User: Which surface of the target does this nanobody cover? The target is the ribonuclease P protein component from Phycisphaerae.

Target: MLFSRKARLTSKDDFARMFSEGTRKKSGPLLVYRRENELDRARLGLSVPKRVGNAVVRNLIKRRCREAFRALQHDLPGLDIMVTVRFHSPLPMESYKKLIVDGISK

Starting nanobody: QVQLQESGGGLVQAGGSLRLSCAASEHISDDDVLGWFRQAPGKEREFVAAIDSFNENIYYADSVKGRFTISRDNAKRTQYLQMSSLKPEDTAVYYCAAQRPSDSSSKFGGKKYWGQGTQVTVSS

Computed backbone of the complex, before any changes:
Amino acid sequence: MLFSRKARLTSKDDFARMFSEGTRKKSGPLLVYRRENELDRARLGLSVPKRVGNAVVRNLIKRRCREAFRALQHDLPGLDIMVTVRFHSPLPMESYKKLIVDGISK
Amino acid sequence: QVQLQESGGGLVQAGGSLRLSCAASEHISDDDVLGWFRQAPGKEREFVAAIDSFNENIYYADSVKGRFTISRDNAKRTQYLQMSSLKPEDTAVYYCAAQRPSDSSSKFGGKKYWGQGTQVTVSS
């Protein structure tokens, strides 16, 4: 449990650090927050607001974004990454992968 | 350049209320995260509250939750911090902040903009 919790962005303290120290970038329908962390691995926070679609659509987007992150994870430095989305039709996992890479680039 | 200006600070007795305002020189959209920080003498600047309309989320520090309320009025280009049940430990300079996202075509954005600060003093 403690090991698992260190892999997630789970708290308002994480948001406060992101707001204080991080950057935010639009990448297609994504809004991507990033901050360097003190860990040896990347972490993902993901938000898909209800206005984006019904539960089926939202869960599909979430699943594809998580798959995209897993595909990137071992190539990323210690970054905390928060991804949220505006309304859009769900994209292939590879599209979310490219959008996340763009969103965390400087 | 976004300019932010706080107002509404002052001296108030413990248990009292104040409303801080922060006016922006430019349009504010739901893509902007708006928030407040504070700094007491000799201490580090600390997070107070933020409103992230894009995410439909509002965040508060534990020390102010239930007593402070953040809000925004995009038409007036203003954010607010309503402070109630004030305590002497709330004494600080309060800074508003805004963070605008960048995009692929912009050389700026993503930066955080700060106000000049407004003093809040809560006496016993």

Advisor: It covers a helix bearing target Phe15 and Phe19, the strand carrying Arg24 and Lys26, and a nearby patch including Arg51, Thr84 and Arg86. All structures and binding effects here are predictions, not experimental findings. Numbering is sequential, without an antibody scheme. Each round changes the template, meaning the best nanobody so far.

User: Do p.Tyr59His and p.Lys112Ala cost us any binding?

Advisor: No, predicted binding holds, and the template stays. His59 keeps target Phe15 but loses Lys12. Ala112 still touches target Phe19 but gives up hydrogen bonds to the Phe19 and Ser20 backbone.

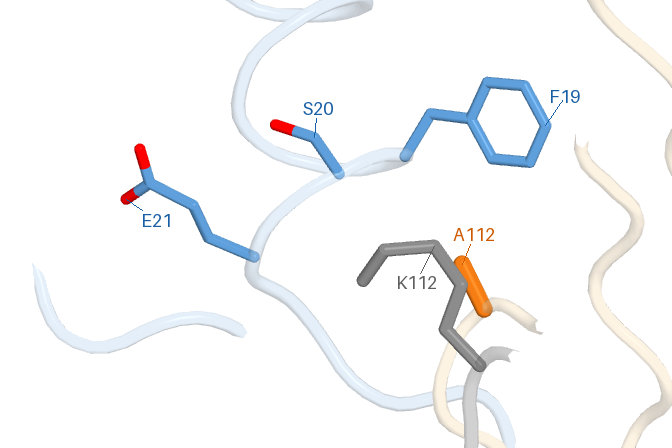
p.Lys112Ala beside target Phe19 and Ser20, with the old side chain gray, the new orange and the target blue. The close-ups each come from a single predicted structure, whose polar contacts are dashed; only those that persist from model to model count as bonds in the text.

User: Are p.Asn55Tyr and p.Pro101Phe tolerated without loss of affinity?

Advisor: No, predicted affinity falls. In CDR2, Tyr55 loses hydrogen bonds to target Ser47 and Thr84. In CDR3, Phe101 trades target Leu31 for Lys25, and neighbouring binder Ser102 stops bonding to target Arg24, suggesting a disturbed loop.

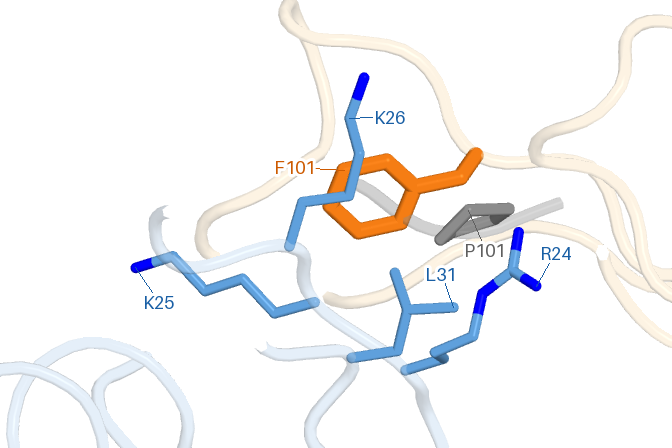
p.Pro101Phe beside target Arg24, Lys25, Lys26 and Leu31.

User: Would you keep or drop p.Asp32Ser with p.Asn55Ser?

Advisor: Either way; predicted binding is similar, so the template stays. The nanobody shifts, Ser32 loses a glancing contact with target Arg24, and Ser55 exchanges target Ser47 and Thr84 for a backbone bond to Arg51.

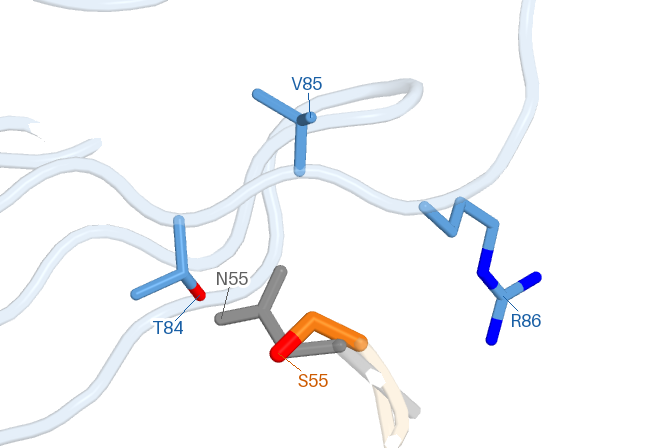
p.Asn55Ser near target Thr84 and Arg86, with the old binder overlaid on the new pose.

User: Pick the word for binding with p.Asp31Glu and p.Ser102Gly: stronger or weaker?

Advisor: Stronger, in the prediction, making this the template. In CDR1, Glu31 keeps the salt bridge to target Arg86, loses Lys26 and reaches Leu31. Gly102 preserves backbone pairing with target Arg24 and Lys26, which needs no side chain. Neither change can be credited alone.

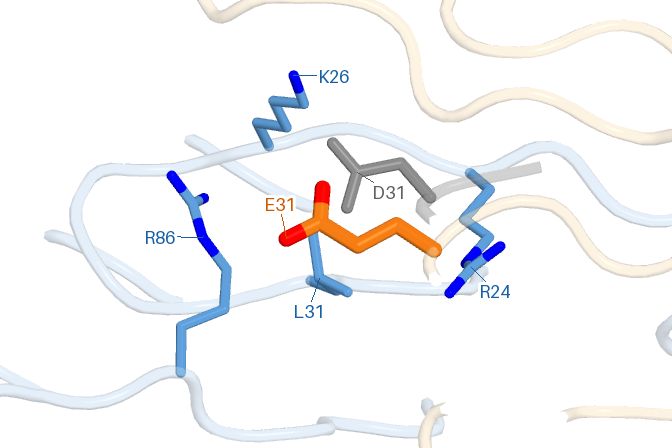
p.Asp31Glu among target Arg24, Lys26, Leu31 and Arg86.

User: Will p.Asp32Trp with p.Pro101Ile bind worse?

Advisor: Yes, predicted binding is far worse. Binder Pro101 normally rests against target Arg24, Lys26 and Leu31, while Asp32 grazes Arg24. The variant cannot be placed reliably, so its contacts are unknown.

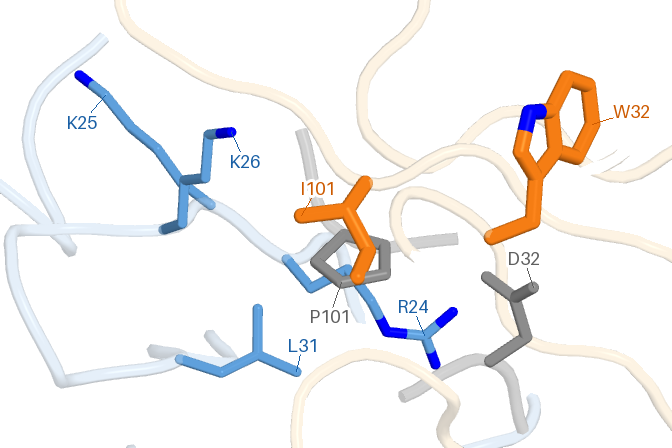
p.Pro101Ile and p.Asp32Trp with target Arg24, Lys26 and Leu31.

User: Does p.Gly109Asp with p.Gly110Tyr retain, exceed or fall short of the template's binding?

Advisor: It is predicted to fall short. Asp109 finds no lasting partner, and Tyr110 loses glycine's backbone bond to target Arg24, perhaps because this stretch of CDR3 accommodates bulk poorly.

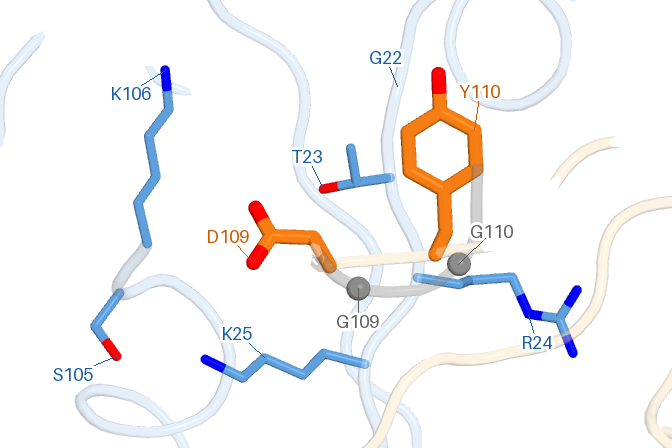
p.Gly110Tyr and p.Gly109Asp near target Gly22, Thr23 and Arg24.

User: Is there a binding cost to p.Asp32Ser with p.Asn55Lys?

Advisor: Yes, a large predicted one. Ser32 still grazes target Arg24, while Lys55 loses target Ser47 and Thr84. Serine at both positions is tolerated on the earlier template, so lysine's length or charge may suit this basic surface poorly.

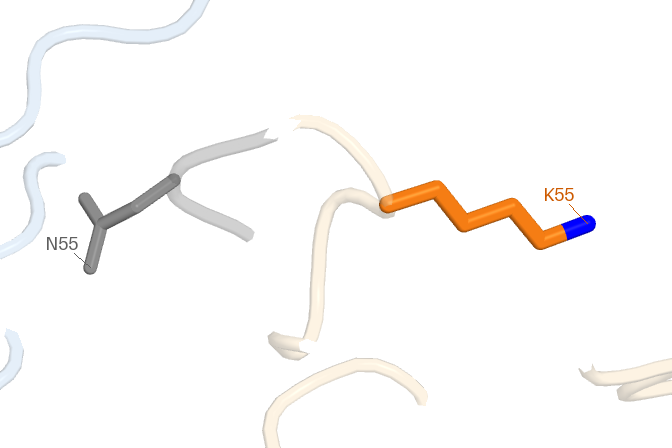
p.Asn55Lys, with the old binder overlaid on the new pose and no target residue close enough to draw.

User: Does affinity survive p.Tyr59Trp with p.Lys112Asn?

Advisor: No, modelled affinity drops. Trp59 keeps target Lys12 and Phe15. Asn112 bonds to the backbone of target Phe19 and Ser20 without lysine's packing. Since alanine is tolerated there in round one, the cause is unclear.

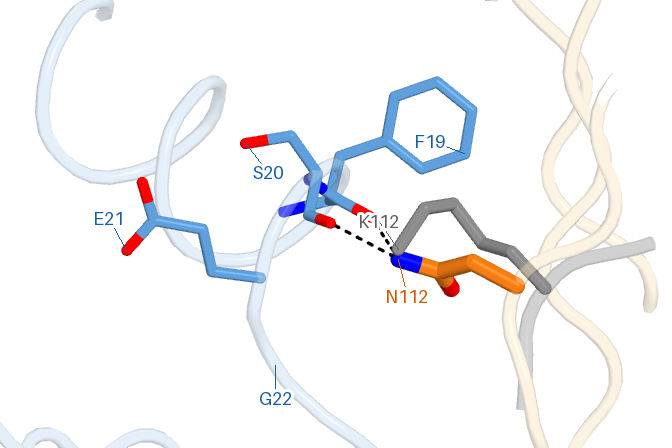
p.Lys112Asn beside target Phe19, Ser20 and Gly22.

User: Keep or drop p.Glu56Gly with p.Phe108Gly?

Advisor: Keep it as the template; predicted binding improves. Neither position has much target contact before or after. Binder Asp30 and Glu31 gain salt bridges to target Arg51 and Lys26, respectively, so the glycines may help indirectly by letting the loops settle.

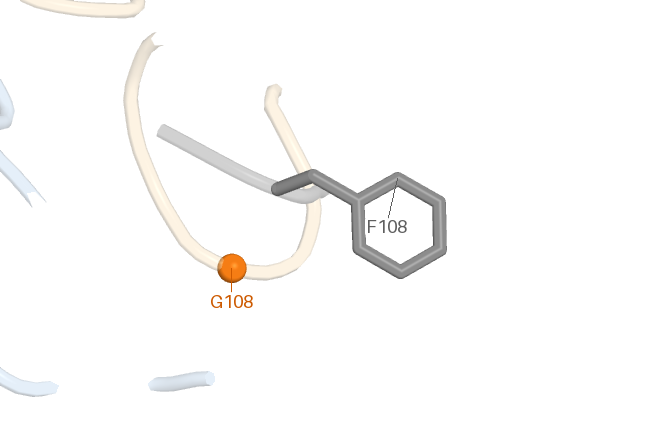
p.Phe108Gly, with no target residue close enough to draw.

User: Stronger or weaker with p.Phe54Lys and p.Gly109Glu?

Advisor: Far weaker, as modelled. In the template, Phe54 lies against target Leu31, Pro49, Arg51, Thr84 and Arg86, and Gly109 skims the target strand. Those arginines might repel lysine, but no dependable placement emerges to show it.

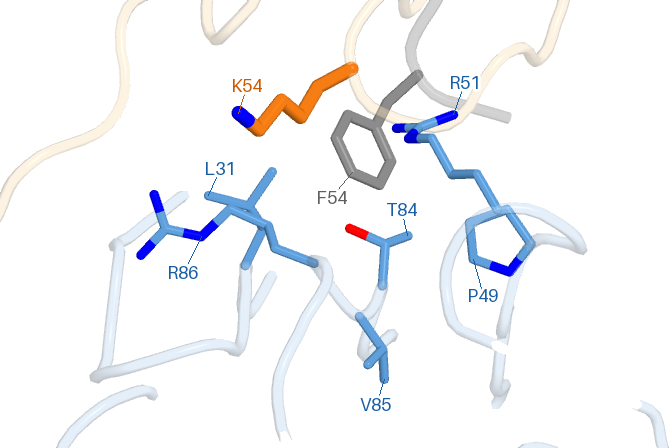
p.Phe54Lys with target Leu31, Arg51, Thr84 and Arg86.

User: Is p.Val33Ala with p.Lys112Arg going to bind worse?

Advisor: Yes, far worse by prediction. Binder Val33 touches target Phe15, Phe19, Arg24 and Tyr33, whereas alanine reaches only Phe19. Arg112 moves one hydrogen bond from target Ser20 to Gly22. Lost hydrophobic packing is a plausible cause.

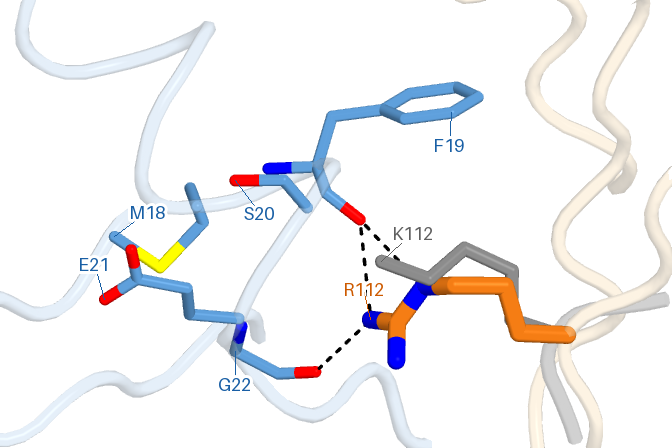
p.Lys112Arg beside target Phe19, Ser20 and Gly22.

User: Does p.Glu31Asp with p.Phe54Ala match, exceed or trail the template?

Advisor: It exceeds it in predicted binding and becomes the template. The restored Asp31 keeps glutamate's contacts. Ala54 sheds the ring's packing but bonds through its backbone to target Arg51. Binder Asp52 gains a salt bridge to target Arg24, which may offset binder Asn55 losing its hydrogen bonds.

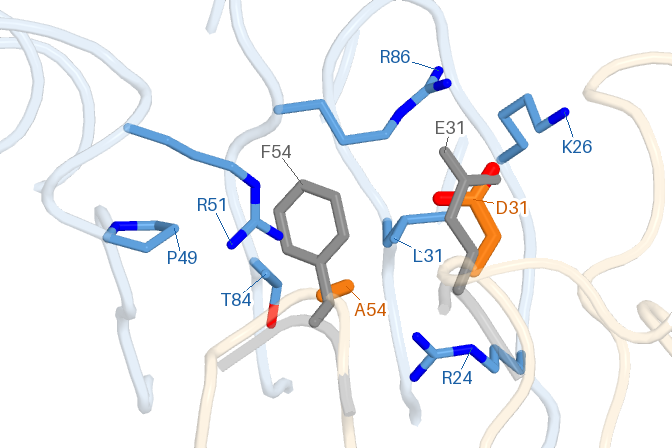
p.Phe54Ala and p.Glu31Asp among target Arg24, Lys26, Arg51 and Arg86.

User: Do p.Ala54Glu and p.Gly108Trp cost us anything?

Advisor: Yes, much predicted binding is lost. Glu54 adds a salt bridge to target Arg51, but binder Asp52 loses its bridge to Arg24. Trp108 gives up faint contacts with target Thr23 and Lys106. A new charge pair evidently guarantees nothing.

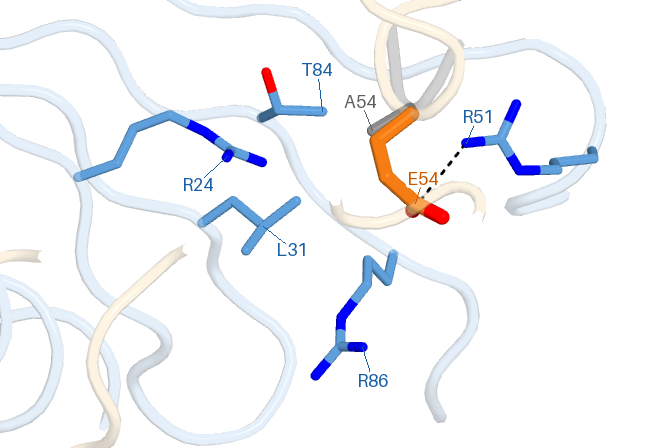
p.Ala54Glu near target Leu31, Arg51 and Arg86.

User: Are p.Asn55Gln and p.Arg100Asp tolerated?

Advisor: No, computed affinity falls sharply. Gln55 adds contact with target Ser47 and a hydrogen bond to Thr84. However, Asp100 no longer brushes target Arg24, and binder Asp52 again loses its bridge to that arginine, possibly outweighing the gains.

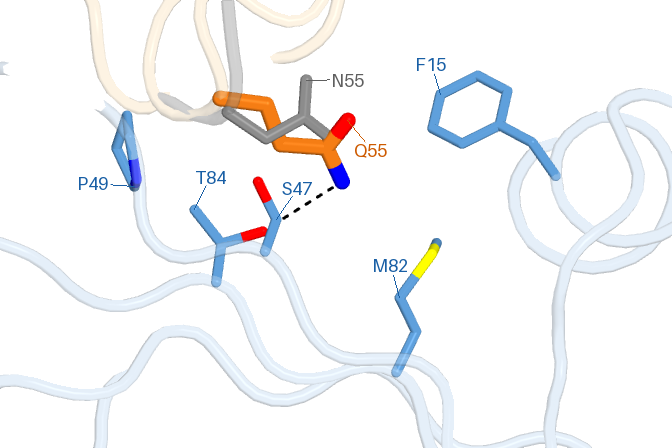
p.Asn55Gln near target Ser47 and Thr84.

User: Would you keep p.Ala50Val with p.Gly102Glu?

Advisor: Drop it; predicted binding suffers greatly. Both positions keep their contacts, but binder Val33 and Asp52 lose target Phe15, and binder Phe47 loses Phe19. The larger side chains may displace their neighbours.

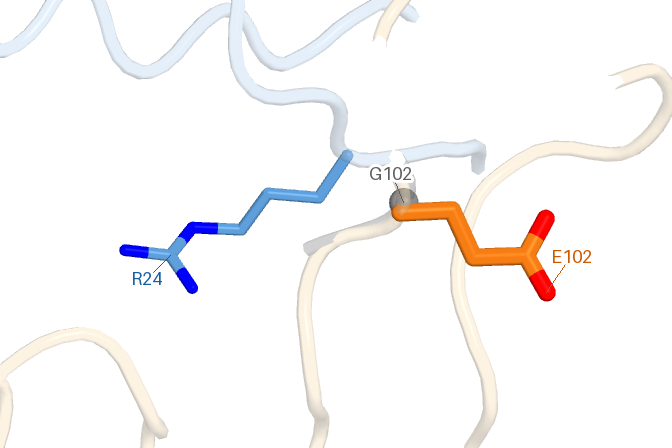
p.Gly102Glu beside target Arg24.

User: Which word fits p.Leu34Asn with p.Ala54Ile: stronger or weaker?

Advisor: Weaker, by prediction. Asn34, like leucine, only grazes target Phe19, while Ile54 adds packing against target Leu31, Thr84 and Arg86. These contacts do not explain the decline.

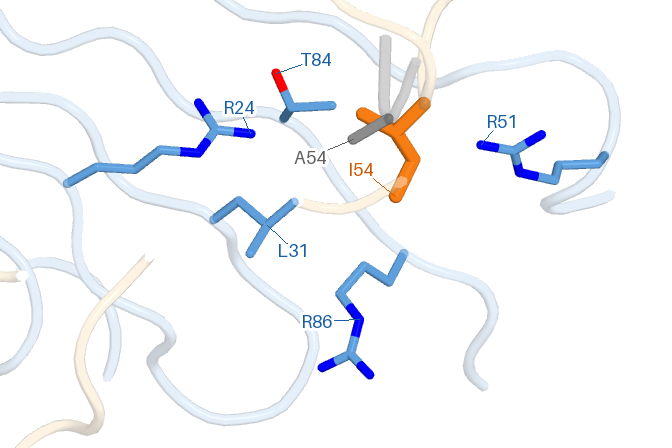
p.Ala54Ile near target Leu31, Thr84 and Arg86.

User: Will p.Gln99Val with p.Gly110Ser bind worse?

Advisor: Yes, it is expected to be far worse. Ser110 retains the backbone bond to target Arg24. Nonpolar Val99 touches target Met18 and Phe19 but cannot replace glutamine's hydrogen bonds to target Gly22 and Tyr33.

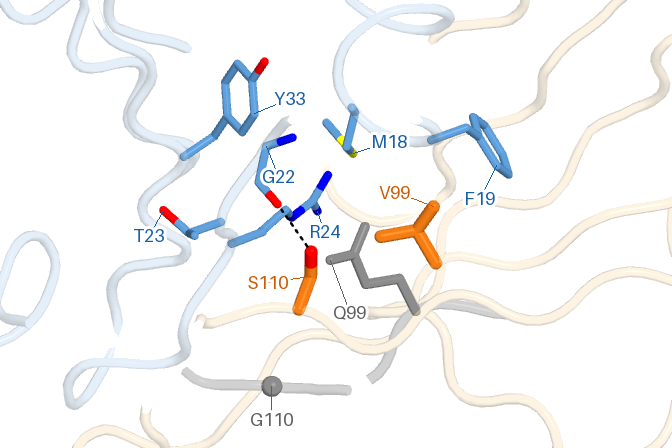
p.Gln99Val and p.Gly110Ser among target Phe19, Gly22, Arg24 and Tyr33.

User: Does p.Gln99Val with p.Lys107Ser retain, exceed or fall short of the template's binding?

Advisor: It falls far short in the prediction. Ser107, like lysine, merely skims target Lys106, while Val99 again lacks both hydrogen bonds. Two rounds sharing this change implicate the loss of glutamine, though neither isolates it.

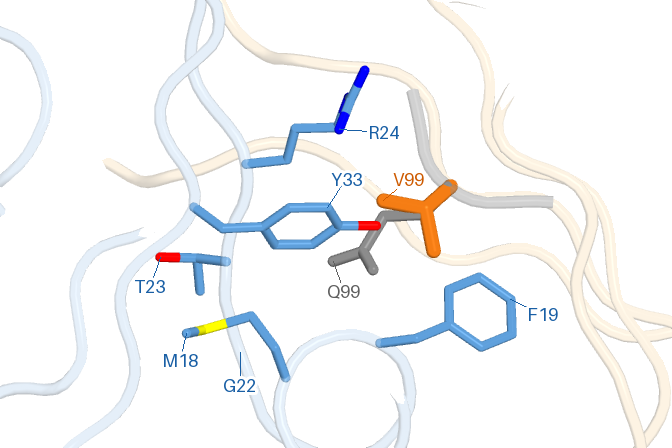
p.Gln99Val among target Phe19, Gly22, Arg24 and Tyr33.

User: Which design is best overall?

Advisor: The template from round twelve, predicted to bind far better than the start. It carries p.Phe54Ala, p.Glu56Gly, p.Ser102Gly and p.Phe108Gly, with position 31 back to aspartate.

Final nanobody: QVQLQESGGGLVQAGGSLRLSCAASEHISDDDVLGWFRQAPGKEREFVAAIDSANGNIYYADSVKGRFTISRDNAKRTQYLQMSSLKPEDTAVYYCAAQRPGDSSSKGGGKKYWGQGTQVTVSS

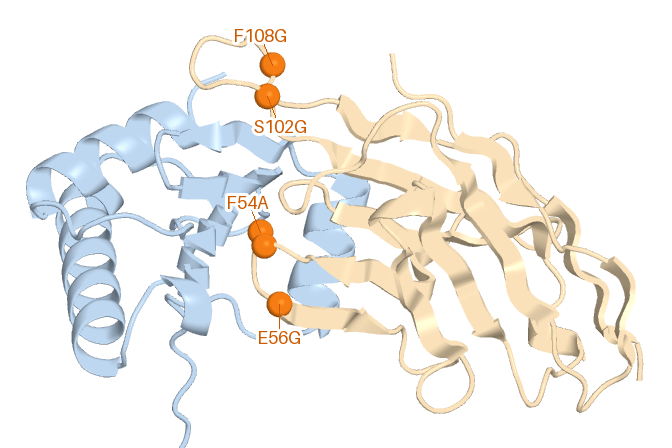
The final complex, with the target pale blue, the binder pale orange and side chains differing from the start as orange spheres.

User: What does this target want from a binder?

Advisor: The predictions favor hydrophobic cover for target Phe15 and Phe19, supplied by binder Val33, Phe37, Phe47, Ala50 and Tyr59. They favor acidic side chains at binder 31 and 52, facing target Lys26, Arg86 and Arg24. In CDR3, they favor polar Gln99, Pro101 packing, and glycines at 102 and 110 pairing with the target strand's backbone.

Small residues at binder 54, 56 and 108 accompany the predicted gains. Changes to avoid include valine at 99, lysine at 54 or 55, shrinking 33, and added bulk at 50, 102 or 110. Because every round pairs two changes, these preferences for single positions remain inferences.